A tryptophan, with its broad indole ring, is the most distinctive residue of this site on a glutaredoxin domain-containing protein from Pentapetalae. The binder is an 82-residue helical minibinder. All structures and effects described here come from computation, and none has been measured by experiment.

Target sequence: MERISEMVSDNPVVIFSKSSCWVSHSIKSLLYGLGANLTVYDLDLITGGYEIEQALRPLGHSPTVPAVFIGGDFAGGAKEIVTLHVNGSLISKL

Starting binder: MDDEEEEEEERRREEIKRRAQAIVDRFFEYAEEIFPKLISRYLKKNGGESKRDARMKPPEPVNAIFRALLRRIRRIVKELEQ

Backbone model:
């Protein structure tokens, strides 16, 4: 919890992902294409990634990764980010 | 421009967002079945990949398909806003 707060407050757009997850890669590609200053944490590659993943579960999104934070606030998982995009609301948050 | 008119438009926009979310949910059910197969097929055609490539991303043709499908969904959502 405290670690996540530090990670997301220090960077404009943060994605928690896994390097083996095609959905995470597709969401990263979408965000990069929209010009986001995106910081990536691949939870399968970093120390303590399992603990971070467990702390993300209460946010209620499925699957747990990718999880996107914009301006320090949880923006959503893959489905929520795509929904914001197709509604035209995602670009204005970036 | 009274408060009732603004509240009704806000409720309509929220309904459209809920319907868009449902469409996206259905899209992901399909995509989770199909996209891994597409990625595997494209990577096989282009020389395969090592399990050690921890930063592997879908080949650009697969990403283009993903974005094209999102553009179609966005068009559908815009039509709901009529």
């Amino acid at each position: 919890m405290e670690r996540i707060s530090e990670m997301v407050s220090d960077n404009p757009v943060v994605i928690f992902s896994k390097s083996s997850c095609w959905v995470s890669h597709s969401i990263k590609s979408l965000l990069y294409g929209l010009g986001a200053n995106l910081t990536v944490y691949d939870l399968d590659l970093i120390t303590g990634g399992y603990e971070i993943e467990q702390a993300l579960r209460p946010l209620g999104h499925s699957p747990t990764v990718p999880a996107v934070f914009i301006g320090g606030d949880f923006a959503g998982g893959a489905k929520e980010i795509v929904t914001l995009h197709v509604n035209g609301s995602l670009i204005s948050k970036l | 421009m009274d408060d009732e008119e603004e509240e009704e438009e806000e409720r309509r926009r929220e309904e459209i967002k809920r319907r868009a979310q449902a469409i996206v949910d259905r899209f992901f059910e399909y995509a989770e079945e199909i996209f891994p197969k597409l990625i595997s097929r494209y990577l096989k055609k282009n020389g395969g990949e090592s399990k050690r490539d921890a930063r592997m991303k879908p080949p650009e043709p697969v990403n283009a398909i993903f974005r094209a499908l999102l553009r179609r969904i966005r068009r559908i959502v815009k039509e709901l806003e009529q």

At the start, binder A31, F35, P36, I39 and F66 surround that tryptophan, target W22. Binder F28 rests on target A78, K79 and V82, while I73, R74 and V77 of the binder's second helix cover target V86. Every mutation is in the binder, and each trial is compared with the working design, the best so far.

In trial 1, the binder carrying A31L and R67H is predicted to underperform the working design. Histidine 67 hydrogen-bonds to target S29 and lies against S29 and L30, where arginine only grazed S29. However, leucine 31 only skims target W22, against which alanine sat snugly, and binder F66 leaves that ring. The larger side chain may fit poorly here, though neither mutation is isolated.

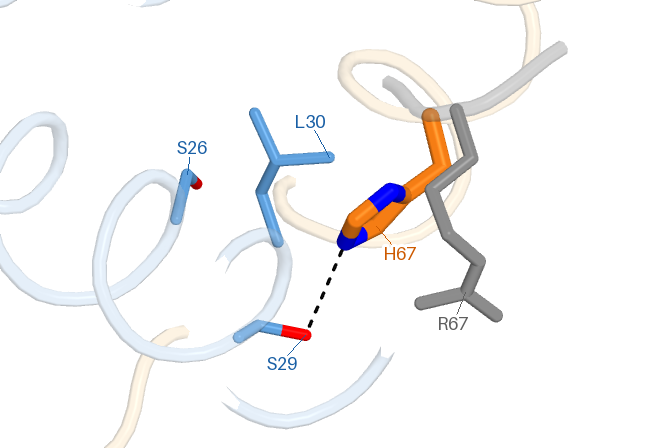
R67H near target S26, S29 and L30, with the old side chain gray, the new one orange and target residues blue. Dashes in these pictures mark polar contacts in a single prediction; the text follows the consensus of the predictions, so the two can differ.

With K17E, A31L and P61A in place, the trial 2 binder is predicted to bind worse. Position 17 brushes target N87 with either charge, and position 61 stays clear of the target. Leucine 31 has no lasting contact, and F66 again leaves target W22, which adds to the suspicion about leucine.

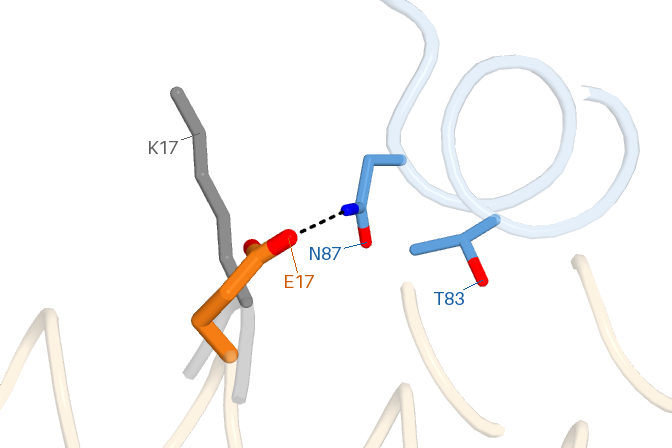
K17E near target T83 and N87.

Should A31L, K57R and R74E be made, as in trial 3, recognition is expected to deteriorate. This time leucine does rest on target W22, but binder P36, I39 and F66 all lose it, perhaps displaced by the extra bulk. Arginine 57 meets target H25 more loosely than lysine did. Glutamate 74 still covers target V86 and hydrogen-bonds to H85, though arginine's bond to that residue's backbone is gone.

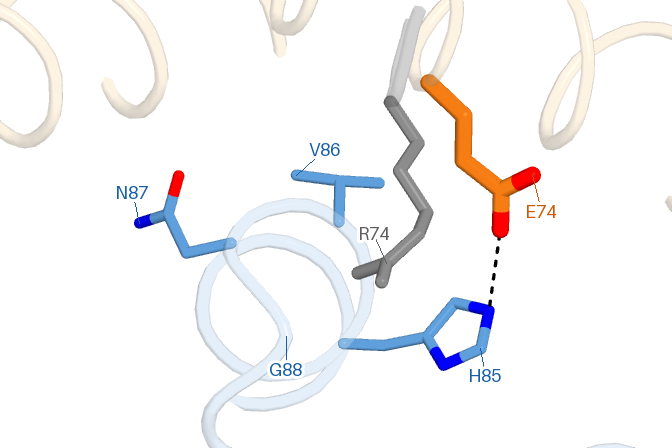
R74E near target H85, V86, N87 and G88.

In trial 4, M56H with R74I appears to impair modelled binding. Histidine 56 uses its backbone to hydrogen-bond with target S19 and H25, which methionine merely brushed. Isoleucine 74 keeps target V86, but its hydrocarbon side chain cannot replace arginine's bond to the H85 backbone, a possible source of the loss.

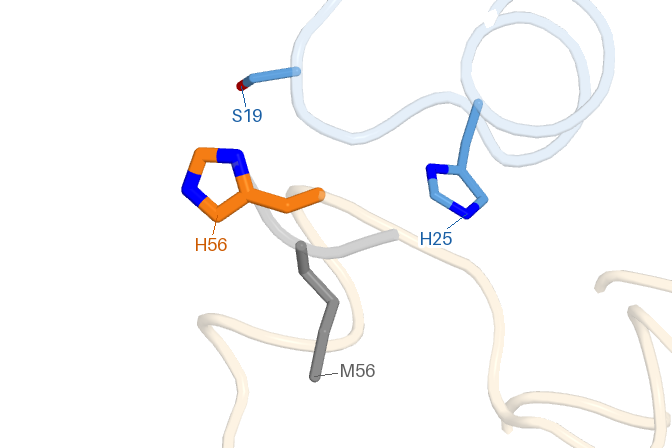
M56H near target S19 and H25.

Trial 5 combines F28L and R55L, which greatly weaken predicted binding. No reliable pose emerges, so only the old contacts can guide us. Arginine 55 hardly reached target S19, whereas phenylalanine 28 spanned target A78, K79 and V82, making the lost ring the likelier cause.

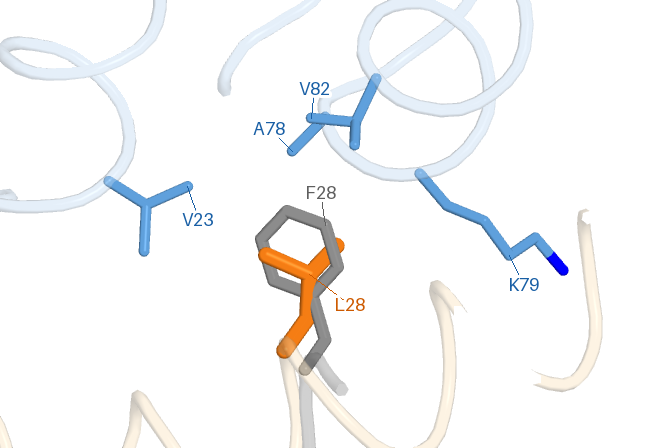
F28L near target V23, A78, K79 and V82.

What K17A, R55E and R67S produce in trial 6 is weaker predicted binding. The long, basic side chains lightly touched target N87, S19 and S29, respectively, and their replacements hold no contact. Binder V24 also slips off target K79 and T83, and K57 off H25, so peripheral residues may help to seat the binder.

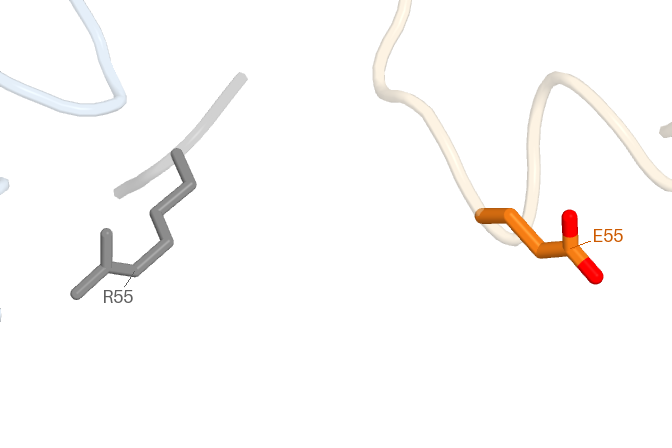
R55E, with the old binder laid onto the new pose and no target residue close enough to draw.

The trial 7 binder, carrying A54Q and M56I, is predicted to fall short of the working design. Glutamine 54 swaps a glancing contact with target S19 for one with S20. Isoleucine 56 brushes more of the target than methionine did, but settles nowhere. Nothing firm offsets V24 leaving target K79 and T83, or P36 leaving W22.

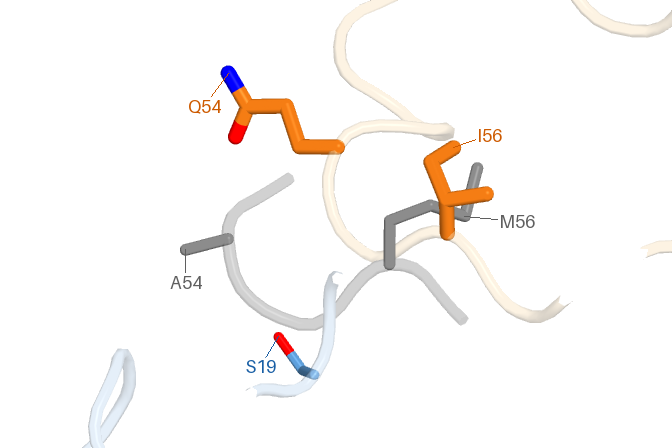
M56I and A54Q near target S19, with the old binder laid onto the new pose.

With E32Y and F35P, the trial 8 binder is expected to bind far worse, and it cannot be placed with confidence. Glutamate 32 only bordered target W22, but phenylalanine 35 lay against it. Proline removes that ring and a backbone hydrogen-bond donor, so it may damage both the contact and the first helix.

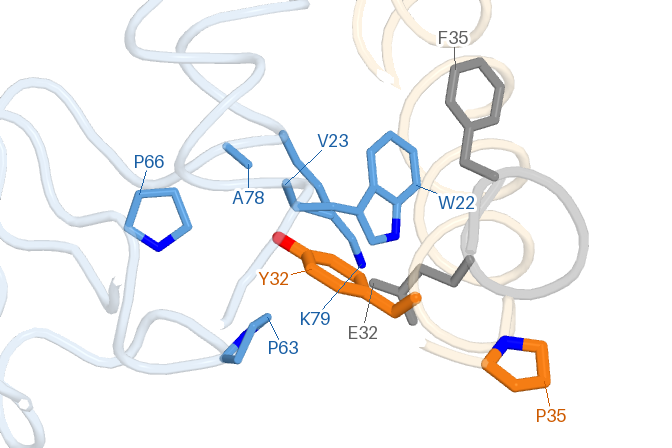
E32Y and F35P near target W22, V23, P63, P66, A78 and K79.

Should A54L and R74N be made, as in trial 9, predicted recognition deteriorates sharply, leaving no dependable pose. Alanine 54 was marginal, near target S19. Asparagine is probably too short to cover target V86 and reach the H85 backbone as arginine did, although leucine 54 may share the blame.

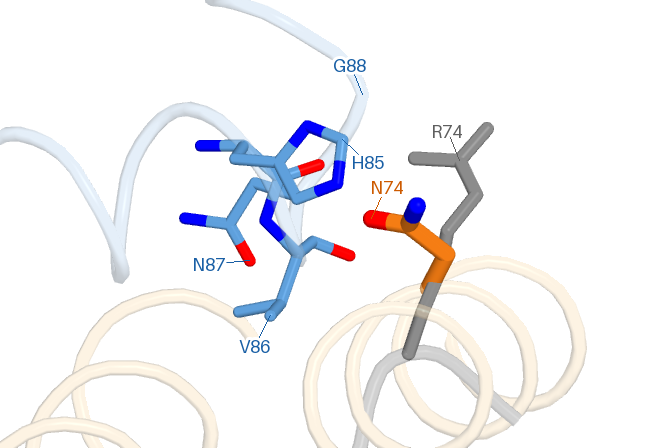
R74N near target H85, V86, N87 and G88, with the variant laid onto the earlier design's pose.

In trial 10, A20M, P61A and E79R together appear to improve modelled binding. Alanine 20 scarcely reached target N87, while the long, flexible methionine lies across T83, V86 and N87. Binder N63 gains a hydrogen bond to target S26, though Q21 and V24 give up T83. Positions 61 and 79 make no lasting contact before or after, so methionine is the most direct explanation, if an unproven one. All three mutations enter the working design.

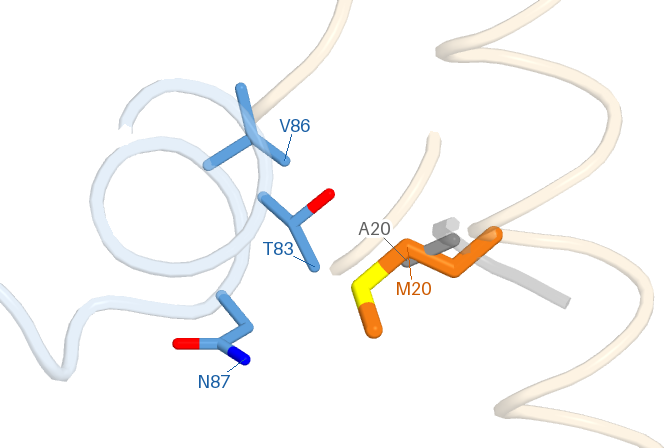
A20M near target T83, V86 and N87.

Trial 11 introduces V24Q and K57H, which greatly weaken predicted binding and yield no credible pose. Valine 24 sat against target K79 and V82, a largely hydrocarbon surface where a polar amide is probably unwelcome. Histidine 57 also lacks the reach of the lysine that rested on target H25.

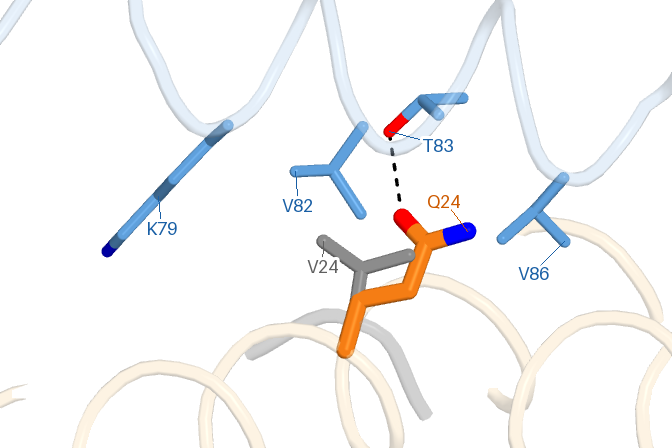
V24Q near target K79, V82, T83 and V86.

What M20F and L70M produce in trial 12 is much weaker predicted binding, again without a trustworthy pose. Methionine 20 followed target T83, V86 and N87, and leucine 70 fitted among target L30, V82 and H85. Both replacements are hydrophobic too, so shape may be the problem: one is rigid and bulky, the other unbranched.

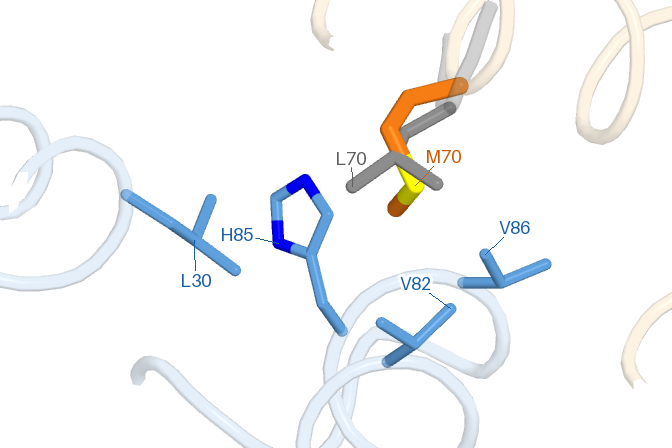
L70M near target L30, V82, H85 and V86.

The trial 13 binder, carrying K51P and P59I, is predicted to outperform the working design. Loop position 51 stays away from the target. Proline 59 had no stable contact, but isoleucine nestles against target S20, W22 and H25, offering a branched hydrocarbon to the two rings. Binder N63 adds contacts with target H25 and S26 and a hydrogen bond to S29. These gains seem to outweigh V24, R55 and K57 leaving target K79, S19 and H25, respectively. Both mutations are kept.

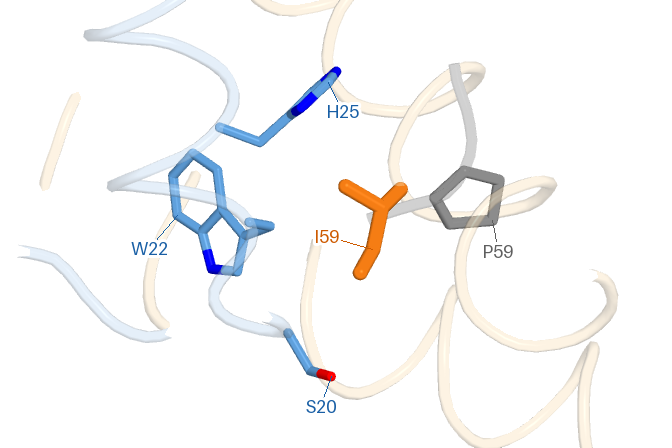
P59I near target S20, W22 and H25, with the old binder laid onto the new pose.

With I39H and V62I, the trial 14 binder is predicted to bind far worse. Both old side chains pressed on target W22, and neither new one stays there. Binder I59 also loses target S20, and N63 loses H25 and its bond to S29. The pocket around the indole seems sensitive to polarity, added bulk or both.

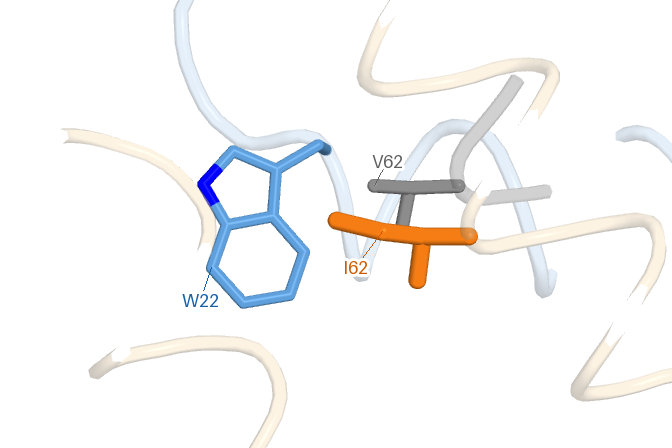
V62I near target W22.

Should F35W and F66I be made, as in trial 15, recognition is expected to deteriorate severely, with no convincing pose. Both phenylalanines touched target W22, and F66 also reached S26 and V82. Tryptophan may be too large for one place, or isoleucine too short for the other.

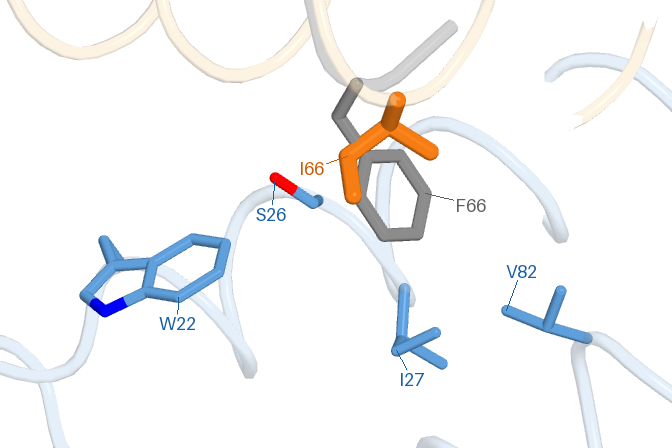
F66I near target W22, S26, I27 and V82.

In trial 16, F28L with M56Q appears to impair modelled binding greatly. Leucine 28 keeps target A78 and K79 but misses V82, and glutamine 56 loses methionine's faint contacts with target S19 and H25. Binder V24 and D25 move onto target K79 and F27 onto V82, while A31 leaves W22, I59 leaves S20 and N63 leaves H25. Together with trial 5, this suggests that the full phenylalanine ring holds the binder in position.

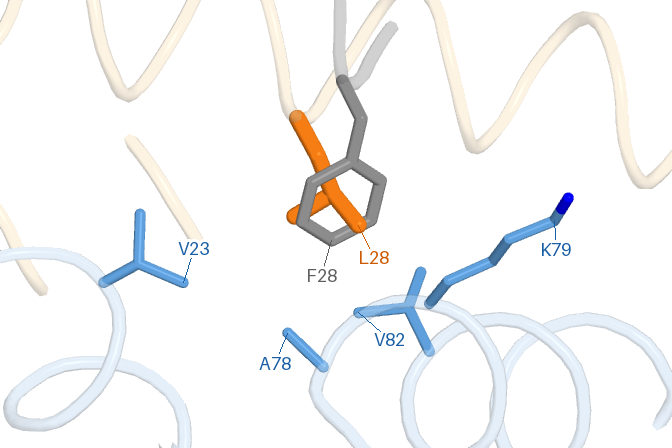
F28L near target V23, A78, K79 and V82.

Trial 17 pairs R67H with E81R, which strengthen predicted binding. Histidine keeps the hydrogen bond that arginine 67 by now makes to target S29, and also lays its ring against S29 and L30. Where glutamate 81 just grazed target N87, arginine rests on it and hydrogen-bonds to its side chain and backbone. Binder E60 gains a bond to target H25, while F66 leaves W22. R67H also featured in the loss in trial 1, a reminder that a grouped result cannot judge one mutation. Both are kept.

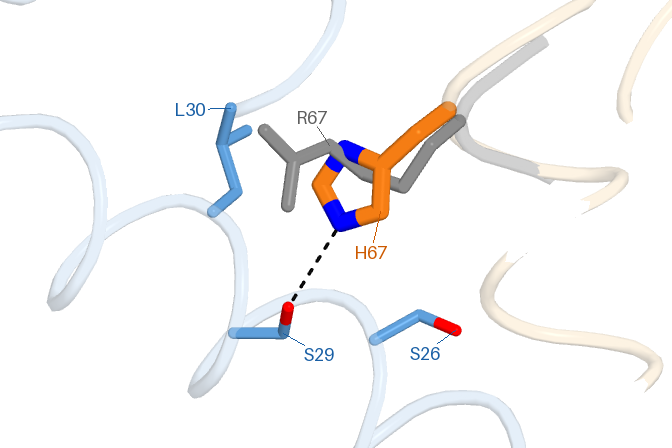
R67H near target S26, S29 and L30.

This design is the best overall. It carries A20M, K51P, P59I, P61A, R67H, E79R and E81R, has a confidently modelled interface and is predicted to bind far better than the start.

Final binder: MDDEEEEEEERRREEIKRRMQAIVDRFFEYAEEIFPKLISRYLKKNGGESPRDARMKPIEAVNAIFHALLRRIRRIVKRLRQ

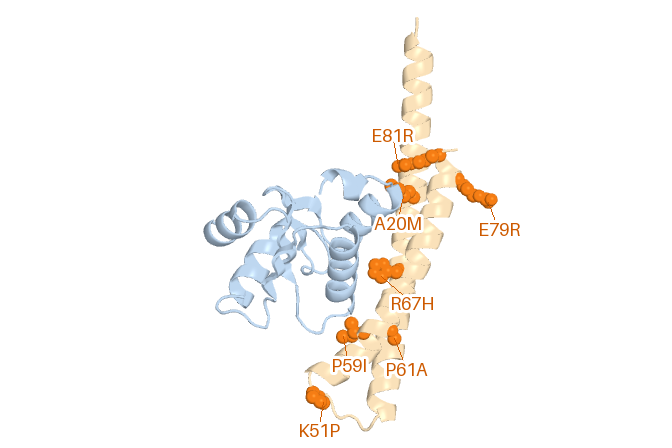
The final complex, with the target pale blue, the binder pale orange and side chains that differ from the start as orange spheres.

The predictions favor a closely fitted hydrophobic pocket for target W22, built from a small residue at binder position 31, phenylalanine at 35 and isoleucines at 39 and 59. Around target V82, they favor binder V24, F28, F66 and L70, and over target V86, the aliphatic M20, I73 and V77. The polar parts of the site suit hydrogen-bonding partners: binder E60 for target H25, N63 and H67 for the serines S26 and S29, and long arginines at 74 and 81 for H85 and N87. Binder D25 adds a salt bridge to target K79.

Since every trial groups mutations, the cautions are inferences. The predictions argue against enlarging binder A31, shrinking F28 or F66, replacing R74, putting proline or tryptophan at 35, and placing polar side chains at 24 or 39. They favor leaving these core contacts intact and giving nearby positions the reach and chemistry to make firm contacts of their own.